The target is a protein with a PadR N-terminal domain, a fold found in bacterial transcription regulators. Its site is largely helical, mixing hydrophobic side chains with many charged ones, and the binder is a nanobody. Every structure and outcome here is a computer prediction, and none has been measured.

Target sequence: MNVQFKKGVLELVVLEEIKKTDQYGYELSQNIGKHLSIADGTLYPMLRRLVKEGVLETYSGKESSGPARKYYKITDSGKIHLEALKVEWRELVSAVERLISEKEG

Starting nanobody, numbered sequentially rather than by an antibody scheme: EVQLVESGGGLVQAGGSLRLSCAASGSTSPFPIMRWYRQAPGKQRELVASIARSGEADYVDSVKGRFTISRDNAENTLYLQMNSLKPEDTAVYYCWDGSPILSSRSYWGQGTQVTVSS

This is the structural model for those sequences.
């Protein structure tokens, strides 16, 4: 995958995954990795920024008998941000598909 | 470059209404996402409402049913109708414009003060 993959698209994917379930960073990296190639050097700075902007929040939790982990949870403002990303993505896809489907000028 | 100028702020009694406007200038392209944010003294700036080019709008829970965001795409203008105002709505309100998917570009206005007295 191109190193310059559009950050807004990656952000959409990351937020959608966290909205489905609160996750810690390694878990999130693995789940996204099933569909997209994303480096830790891209993911963790994005998570830090999203927390700073109030899109995500963190808490400490345990899944079982393992060590406490930092979980990411989407905030109310984060859900609004995610919906805006989805709307813009759908508008982009629709515009591109319309142009691609034009047969002749 | 794009410039955003808010207006319509002021002092109003609790239960009252205000209508904020944000005029965009210097833009030659549509604004895919526009938003209102607010910042109360000593607090971080928080999202209030977001609206897409289509008119699809979303609100934070604290303002649902009281605030209405709208936009005029032809005039590149964003509005916020604020009804049933409460003292906790006191803040500087900022207009925001951006394209989260396509661009790192985002623009902020200078802000307009809203003060709600009890």
């Amino acid at each position: 995958m191109n190193v310059q993959f559009k950050k807004g698209v990656l952000e959409l994917v990351v937020l959608e995954e966290i909205k489905k379930t609160d996750q810690y960073g390694y878990e999130l990296s693995q789940n996204i990795g099933k569909h997209l190639s994303i480096a830790d050097g891209t993911l963790y700075p994005m998570l830090r920024r999203l927390v700073k902007e109030g899109v995500l929040e963190t808490y400490s939790g345990k899944e079982s008998s393992g060590p406490a982990r930092k979980y990411y949870k989407i905030t109310d403002s984060g859900k609004i941000h995610l919906e805006a990303l989805k709307v813009e993505w759908r508008e982009l896809v629709s515009a591109v598909e319309r142009l691609i489907s034009e047969k002749e000028g | 470059e794009v410039q955003l100028v808010e207006s319509g702020g002021g002092l109003v009694q609790a239960g009252g209404s205000l209508r904020l406007s944000c005029a965009a200038s210097g833009s030659t392209s549509p604004f895919p996402i526009m938003r209102w944010y607010r910042q109360a003294p000593g607090k971080q700036r928080e999202l209030v409402a977001s609206i897409a080019r289509s008119g699809e709008a979303d609100y934070v829970d604290s303002v649902k049913g009281r605030f209405t965001i709208s936009r005029d795409n032809a005039e590149n203008t964003l509005y916020l109708q604020m009804n049933s105002l409460k003292p906790e709505d006191t803040a500087v309100y900022y207009c925001w414009d951006g394209s989260p998917i396509l661009s790192s570009r985002s623009y902020w206005g200078q802000g307009t003060q809203v003060t709600v007295s009890s």

At the outset, the nanobody's CDR3 lies against target Val9, Leu85, Glu88 and Trp89. CDR1 reaches target His81 and Ala84, while CDR2 and the framework cover target Ile80. This design is the initial running best, and each mutant is built on the running best and compared with it.

The first mutant is P32L+D58F+S104D. In the nanobody, Pro32 of CDR1 grazes target Glu88, Asp58 of CDR2 rests on target Ile80, and Ser104 of CDR3 has no stable partner. The combination is predicted to be deleterious. No reliable binding mode emerges, so contacts cannot explain the loss.

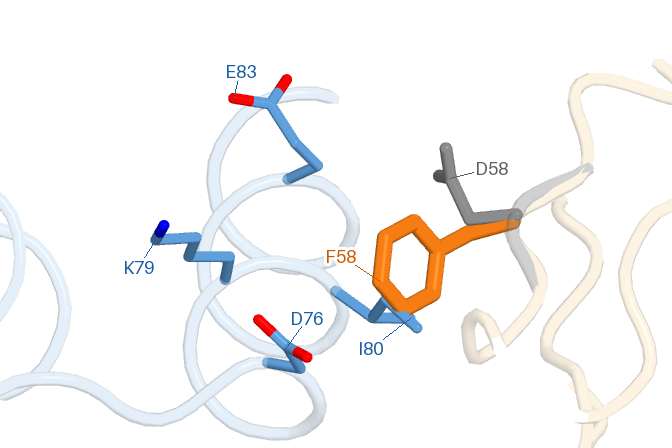
D58F overlaid on the earlier pose near target Lys79, Ile80 and Glu83, with the old side chain gray, the new one orange and target residues blue. Here and below, any dashes link polar atoms that lie close in one sampled model; the text follows the consensus of the predictions, so the two can differ.

I101N+S104M pairs another change at Ser104 with one at CDR3's Ile101, which nestles among target Val9, Leu85, Glu88 and Trp89. It ranks far worse and cannot be placed with confidence. A polar amide probably suits this mostly hydrophobic patch poorly, although the methionine may contribute.

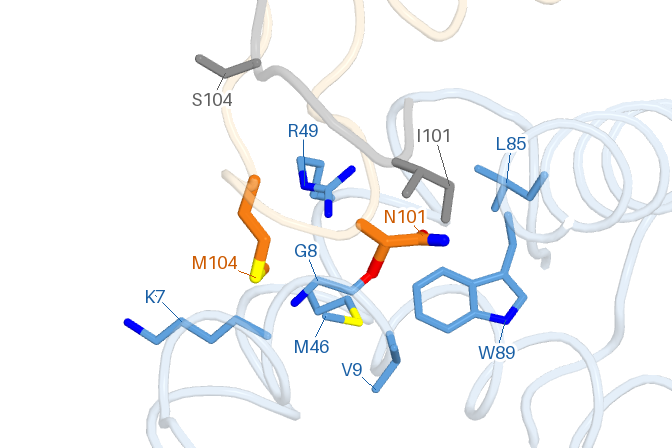
I101N+S104M with target Val9, Arg49, Leu85 and Trp89.

D58E+S103N lengthens the acid on target Ile80 and replaces CDR3's Ser103, which makes no lasting contact. The pair is predicted to be neutral and is not kept. Glu58 still leans on Ile80, and Asn103 only brushes target Lys7 and Gly8, so little seems to change.

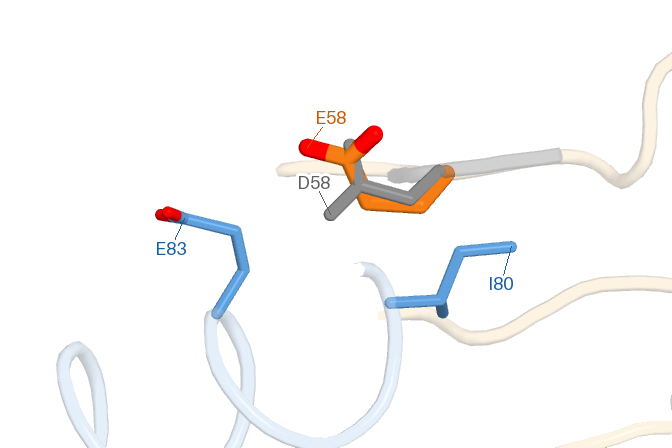
D58E beside target Ile80 and Glu83.

In I33G+R35H+L102H, CDR1 gives up Ile33, which touches target Ala84, and Arg35, which hydrogen-bonds to target His81. CDR3 gives up Leu102, whose backbone bonds to target Lys6. The result is a large predicted loss, with no dependable pose. Glycine offers no side chain for packing, and histidine may be too short to replace arginine.

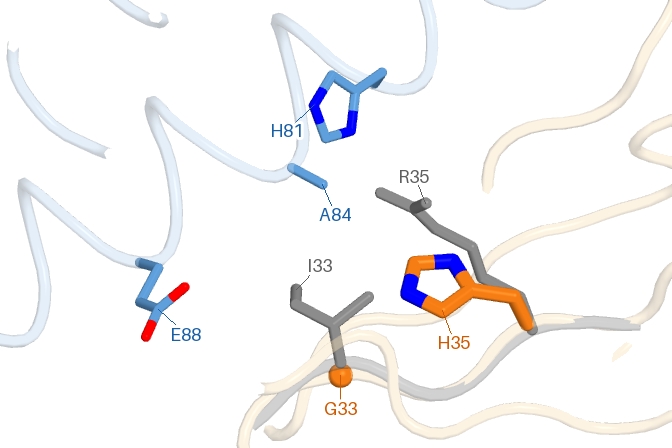
R35H and I33G overlaid on the earlier pose near target His81, Ala84 and Glu88.

S50G+E56I+S99T alters CDR2's Ser50, which skims target Ile80 and Ala84, and Glu56, which sits near the like charge of target Glu83. It also replaces CDR3's Ser99, a hydrogen-bond partner of target Glu88. The mutant ranks about level and is set aside. Gly50 has no steady contact, Ile56 grazes Ile80, and Thr99 only brushes Glu88. The nanobody shifts, bringing its Tyr37 onto target Glu53 and its Leu47 off target Ser77 and Ile80, so gains and losses may cancel.

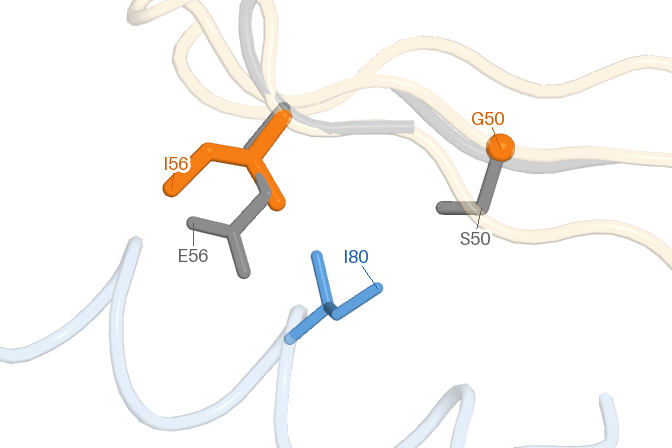
E56I and S50G near target Ile80, with the old binder overlaid on the new pose.

R35E+Y59P+L102G reverses the charge facing target His81, replaces CDR2's Tyr59 at the edge of target Ile80, and strips the side chain from Leu102. It is predicted to be strongly deleterious, and its placement is uncertain. Glutamate may not reproduce arginine's hydrogen bond, while proline and glycine could each disturb the backbone.

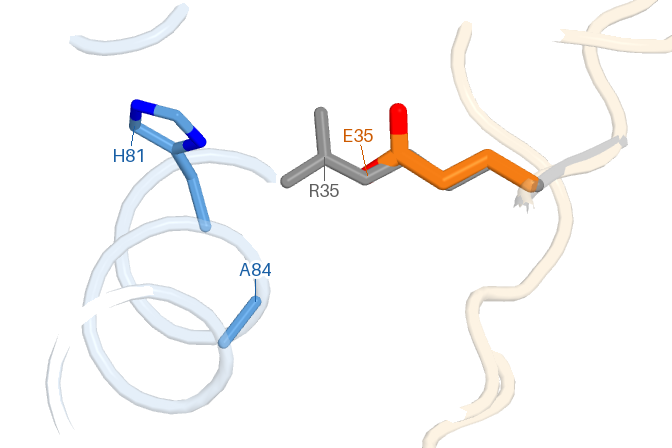
R35E overlaid on the earlier pose near target His81 and Ala84.

R35L+E56F+P100V puts hydrophobic residues opposite target His81 and Glu83 and replaces CDR3's Pro100, which lies on target His81 and Leu85. This mutant ranks far worse and yields no trustworthy complex. Leucine's side chain cannot hydrogen-bond, and valine lacks proline's rigidity; either could matter.

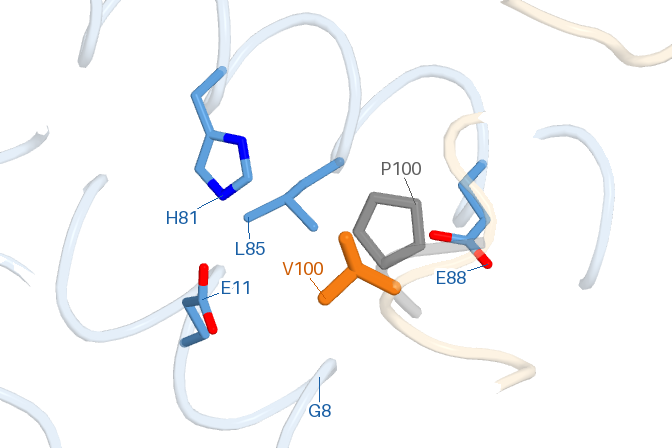
P100V among target His81, Leu85 and Glu88.

I33V+L102D+S103R trims the residue on target Ala84, replaces the leucine whose backbone meets target Lys6, and changes the unengaged Ser103. It brings a large predicted gain and becomes the running best. Val33 keeps the Ala84 contact, which Pro100 now shares. Asp102 hydrogen-bonds to target Asn2 and rests against target Phe5. Arg103 forms salt bridges with target Glu11 and Glu53 and lies along target Arg49 despite their like charge. The two acids plausibly outweigh that repulsion, though no single mutation can be given the credit.

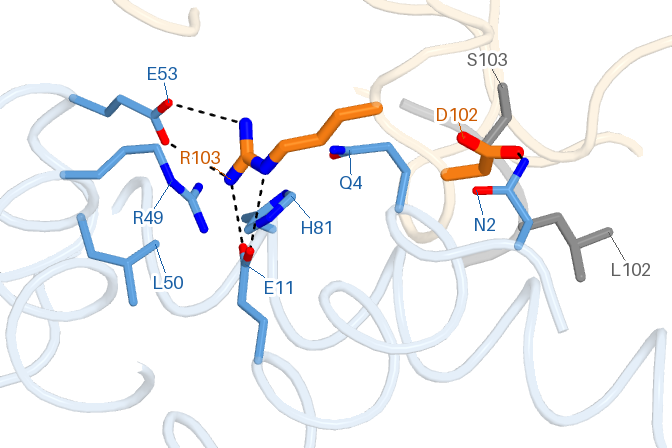
L102D and S103R with target Asn2, Glu11, Arg49 and Glu53.

On this background, P32W+R35S+R103Y changes the proline now resting on target Glu88, the donor to target His81, and the arginine bridging target Glu11 and Glu53. A large loss is predicted, with no convincing pose. Tyrosine cannot form salt bridges, and serine probably falls short of His81.

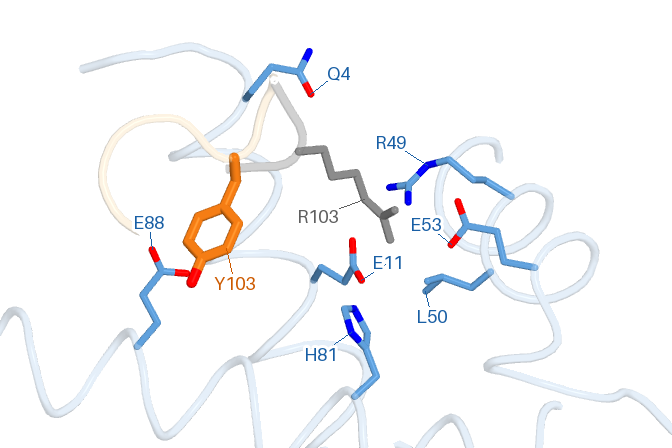
R103Y overlaid on the earlier pose near target Glu11, Arg49 and Glu53.

R53K+S99Q+D102E replaces CDR2's Arg53, salt-bridged to target Glu91, along with Ser99 and Asp102, bonded to target Glu88 and Asn2. It ranks far worse, and no binding mode is well supported. All three mutations preserve charge, which suggests that length and shape matter in at least one place.

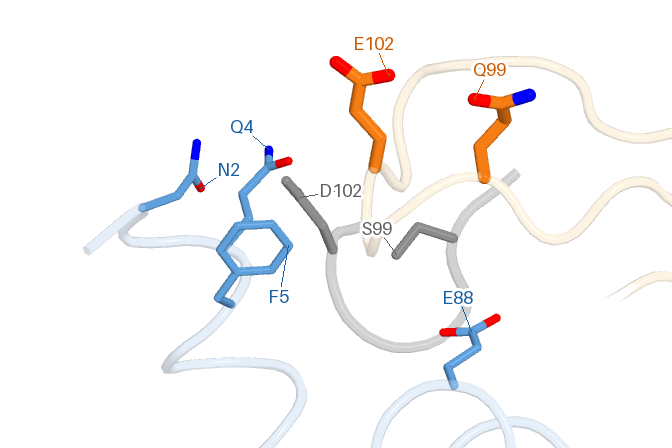
D102E and S99Q with target Asn2, Phe5 and Glu88.

S29F+F31G changes two CDR1 residues with no stable target contact. It is predicted to be deleterious. Neither new residue engages the target, but Val33 leaves target Ala84, and framework Asp61 no longer rests on target Asp76. The effect may be indirect, through the shape of the loop.

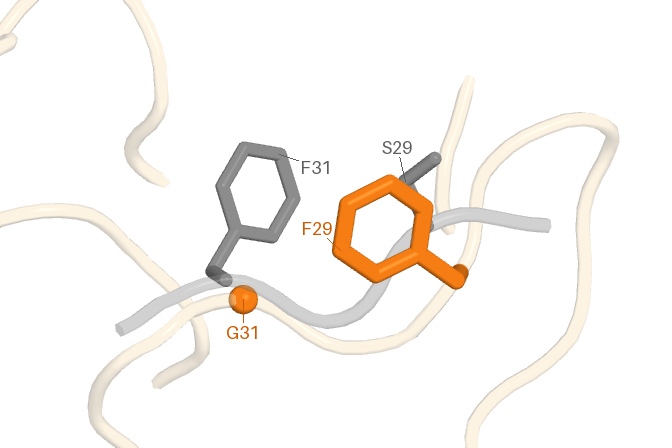
S29F and F31G, with the old binder overlaid on the new pose and no target residue near enough to draw.

P32Y+R35T+I101Y alters the contacts with target Glu88 and His81, together with Ile101, now set among target Phe5, Gly8, Leu85, Glu88 and Trp89. The predicted loss is large, and the nanobody finds no reliable position. Tyrosine may be too bulky or polar for the isoleucine's niche, and threonine too short for His81.

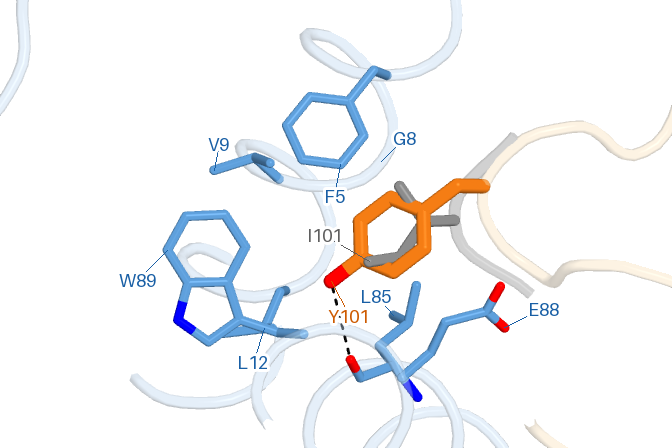
I101Y among target Phe5, Gly8, Leu85 and Trp89.

P32A+S99F+P100R replaces Pro32 and Ser99, both against target Glu88, and Pro100, which covers target Ala84 and Leu85. It ranks far worse, without a credible pose. Losing two prolines may loosen the loops, and arginine seems ill suited to a nonpolar surface.

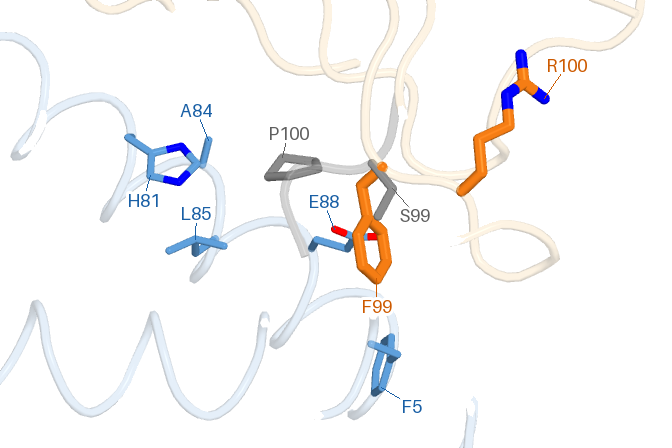
P100R and S99F overlaid on the earlier pose near target Ala84, Leu85 and Glu88.

Y59L+S99F changes the tyrosine that skims target Asp76 and Ile80 and the serine bonded to target Glu88. It is predicted to be strongly deleterious. Leu59 still grazes Ile80, while Phe99 presses on Glu88 without a hydrogen bond. Pro32 and Val33 lose their packing, and Asp102 its bond to target Asn2, suggesting that the ring pushes nearby loops out of place.

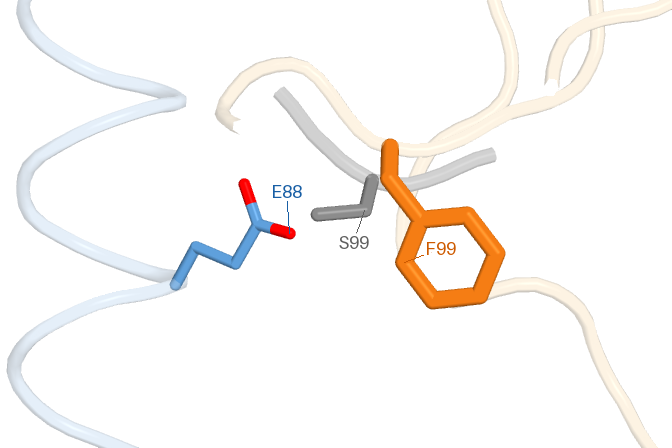
S99F beside target Glu88.

R35K+Y59L combines the same leucine with a different base in place of the arginine bonded to target His81. The mutant is predicted to be beneficial and becomes the running best. Lys35 retains the hydrogen bond, and Leu59 lightly touches target Ile80. The nanobody's Val33 and Ala52 now reach target Val87, and its Leu47 reaches His81, perhaps because the slimmer lysine permits a closer fit. The two mutations are not separated, but leucine's presence here points to S99F as the likelier cause of the preceding loss.

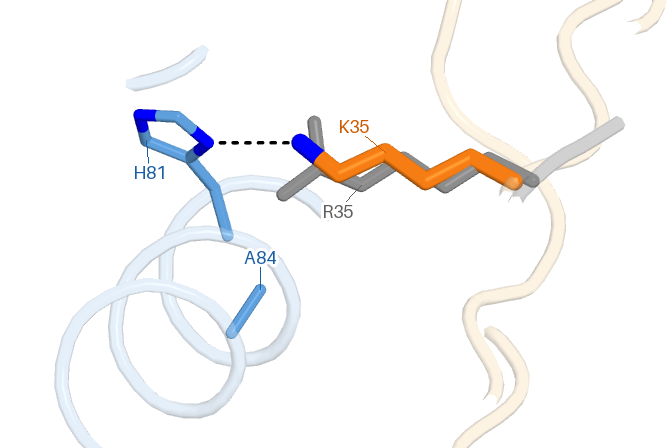
R35K near target His81 and Ala84.

S99D+D102G+R103K changes the CDR3 partners of target Glu88, of Asn2 and Phe5, and of Glu11 and Glu53, respectively. It ranks far worse and has no well-defined pose. Asp99 would likely repel Glu88, glycine removes the polar side chain at 102, and lysine may span two acids less readily than arginine.

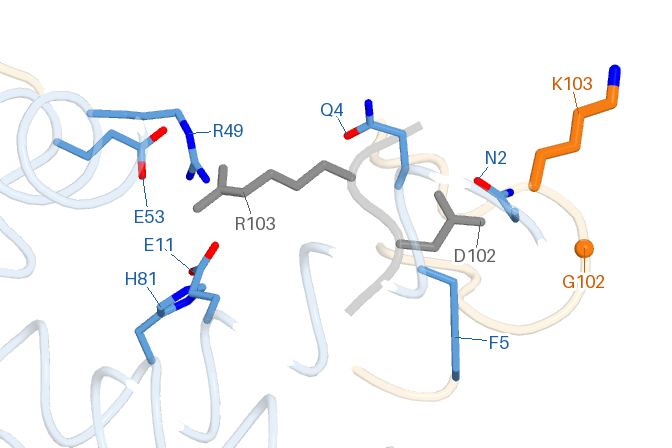
R103K and D102G overlaid on the earlier pose near target Asn2, Phe5, Glu11 and Glu53.

P100A+R103G shrinks the proline on target Ala84, Leu85 and Glu88 and the arginine between target Glu11 and Glu53. The outcome is a large predicted loss. Ala100 keeps most of the packing and adds a backbone bond to Glu88, whereas Gly103 holds no steady contact. Pro32 gains target Glu91, but Lys35 and Leu47 both lose target His81. The missing salt bridges are the likeliest cause, although alanine may share the blame.

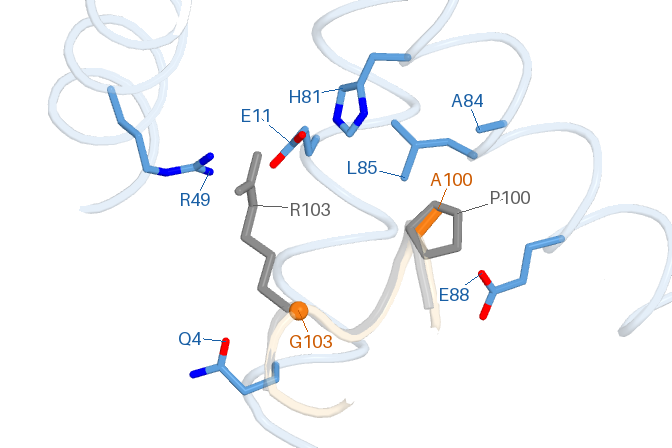
P100A and R103G with target Glu11, Arg49, Ala84, Leu85 and Glu88.

The best design overall carries I33V+R35K+Y59L+L102D+S103R. It ranks far better than the start, and its predicted interface is of moderate confidence.

Final sequence: EVQLVESGGGLVQAGGSLRLSCAASGSTSPFPVMKWYRQAPGKQRELVASIARSGEADLVDSVKGRFTISRDNAENTLYLQMNSLKPEDTAVYYCWDGSPIDRSRSYWGQGTQVTVSS

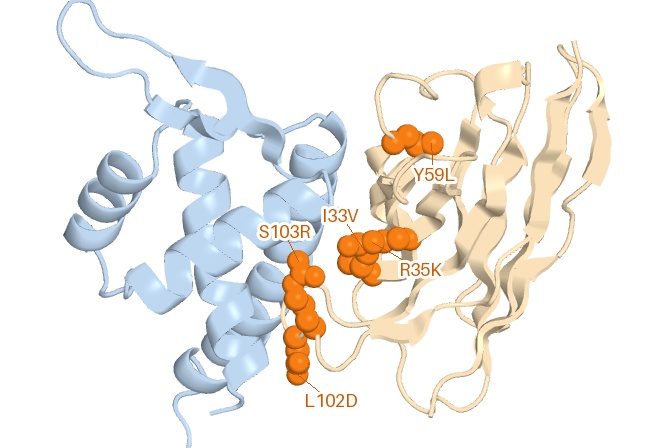
The whole final complex, with the target pale blue, the nanobody pale orange and the side chains that differ from the start as orange spheres.

Against this target, the predictions favor a CDR3 with a nonpolar center and polar flanks. The nanobody's Pro100 and Ile101 cover target Phe5, Ala84, Leu85 and Trp89. On one side, a small hydroxyl residue at 99 meets target Glu88. On the other, aspartate at 102 meets target Asn2, and arginine at 103 spans target Glu11 and Glu53. Outside CDR3, the favored choices are a long basic side chain at 35 for target His81, a compact aliphatic one at 33 for target Ala84 and Val87, and arginine at 53 for target Glu91.

The predictions argue against bulky or acidic residues at 99, polar or aromatic ones at 101, and short, acidic or nonpolar ones at 35. They also discourage replacing Pro32, Pro100 or Arg103, or remodelling CDR1 even where it makes no contact. Because every mutant carries several mutations, these preferences are inferred from combinations rather than established one position at a time.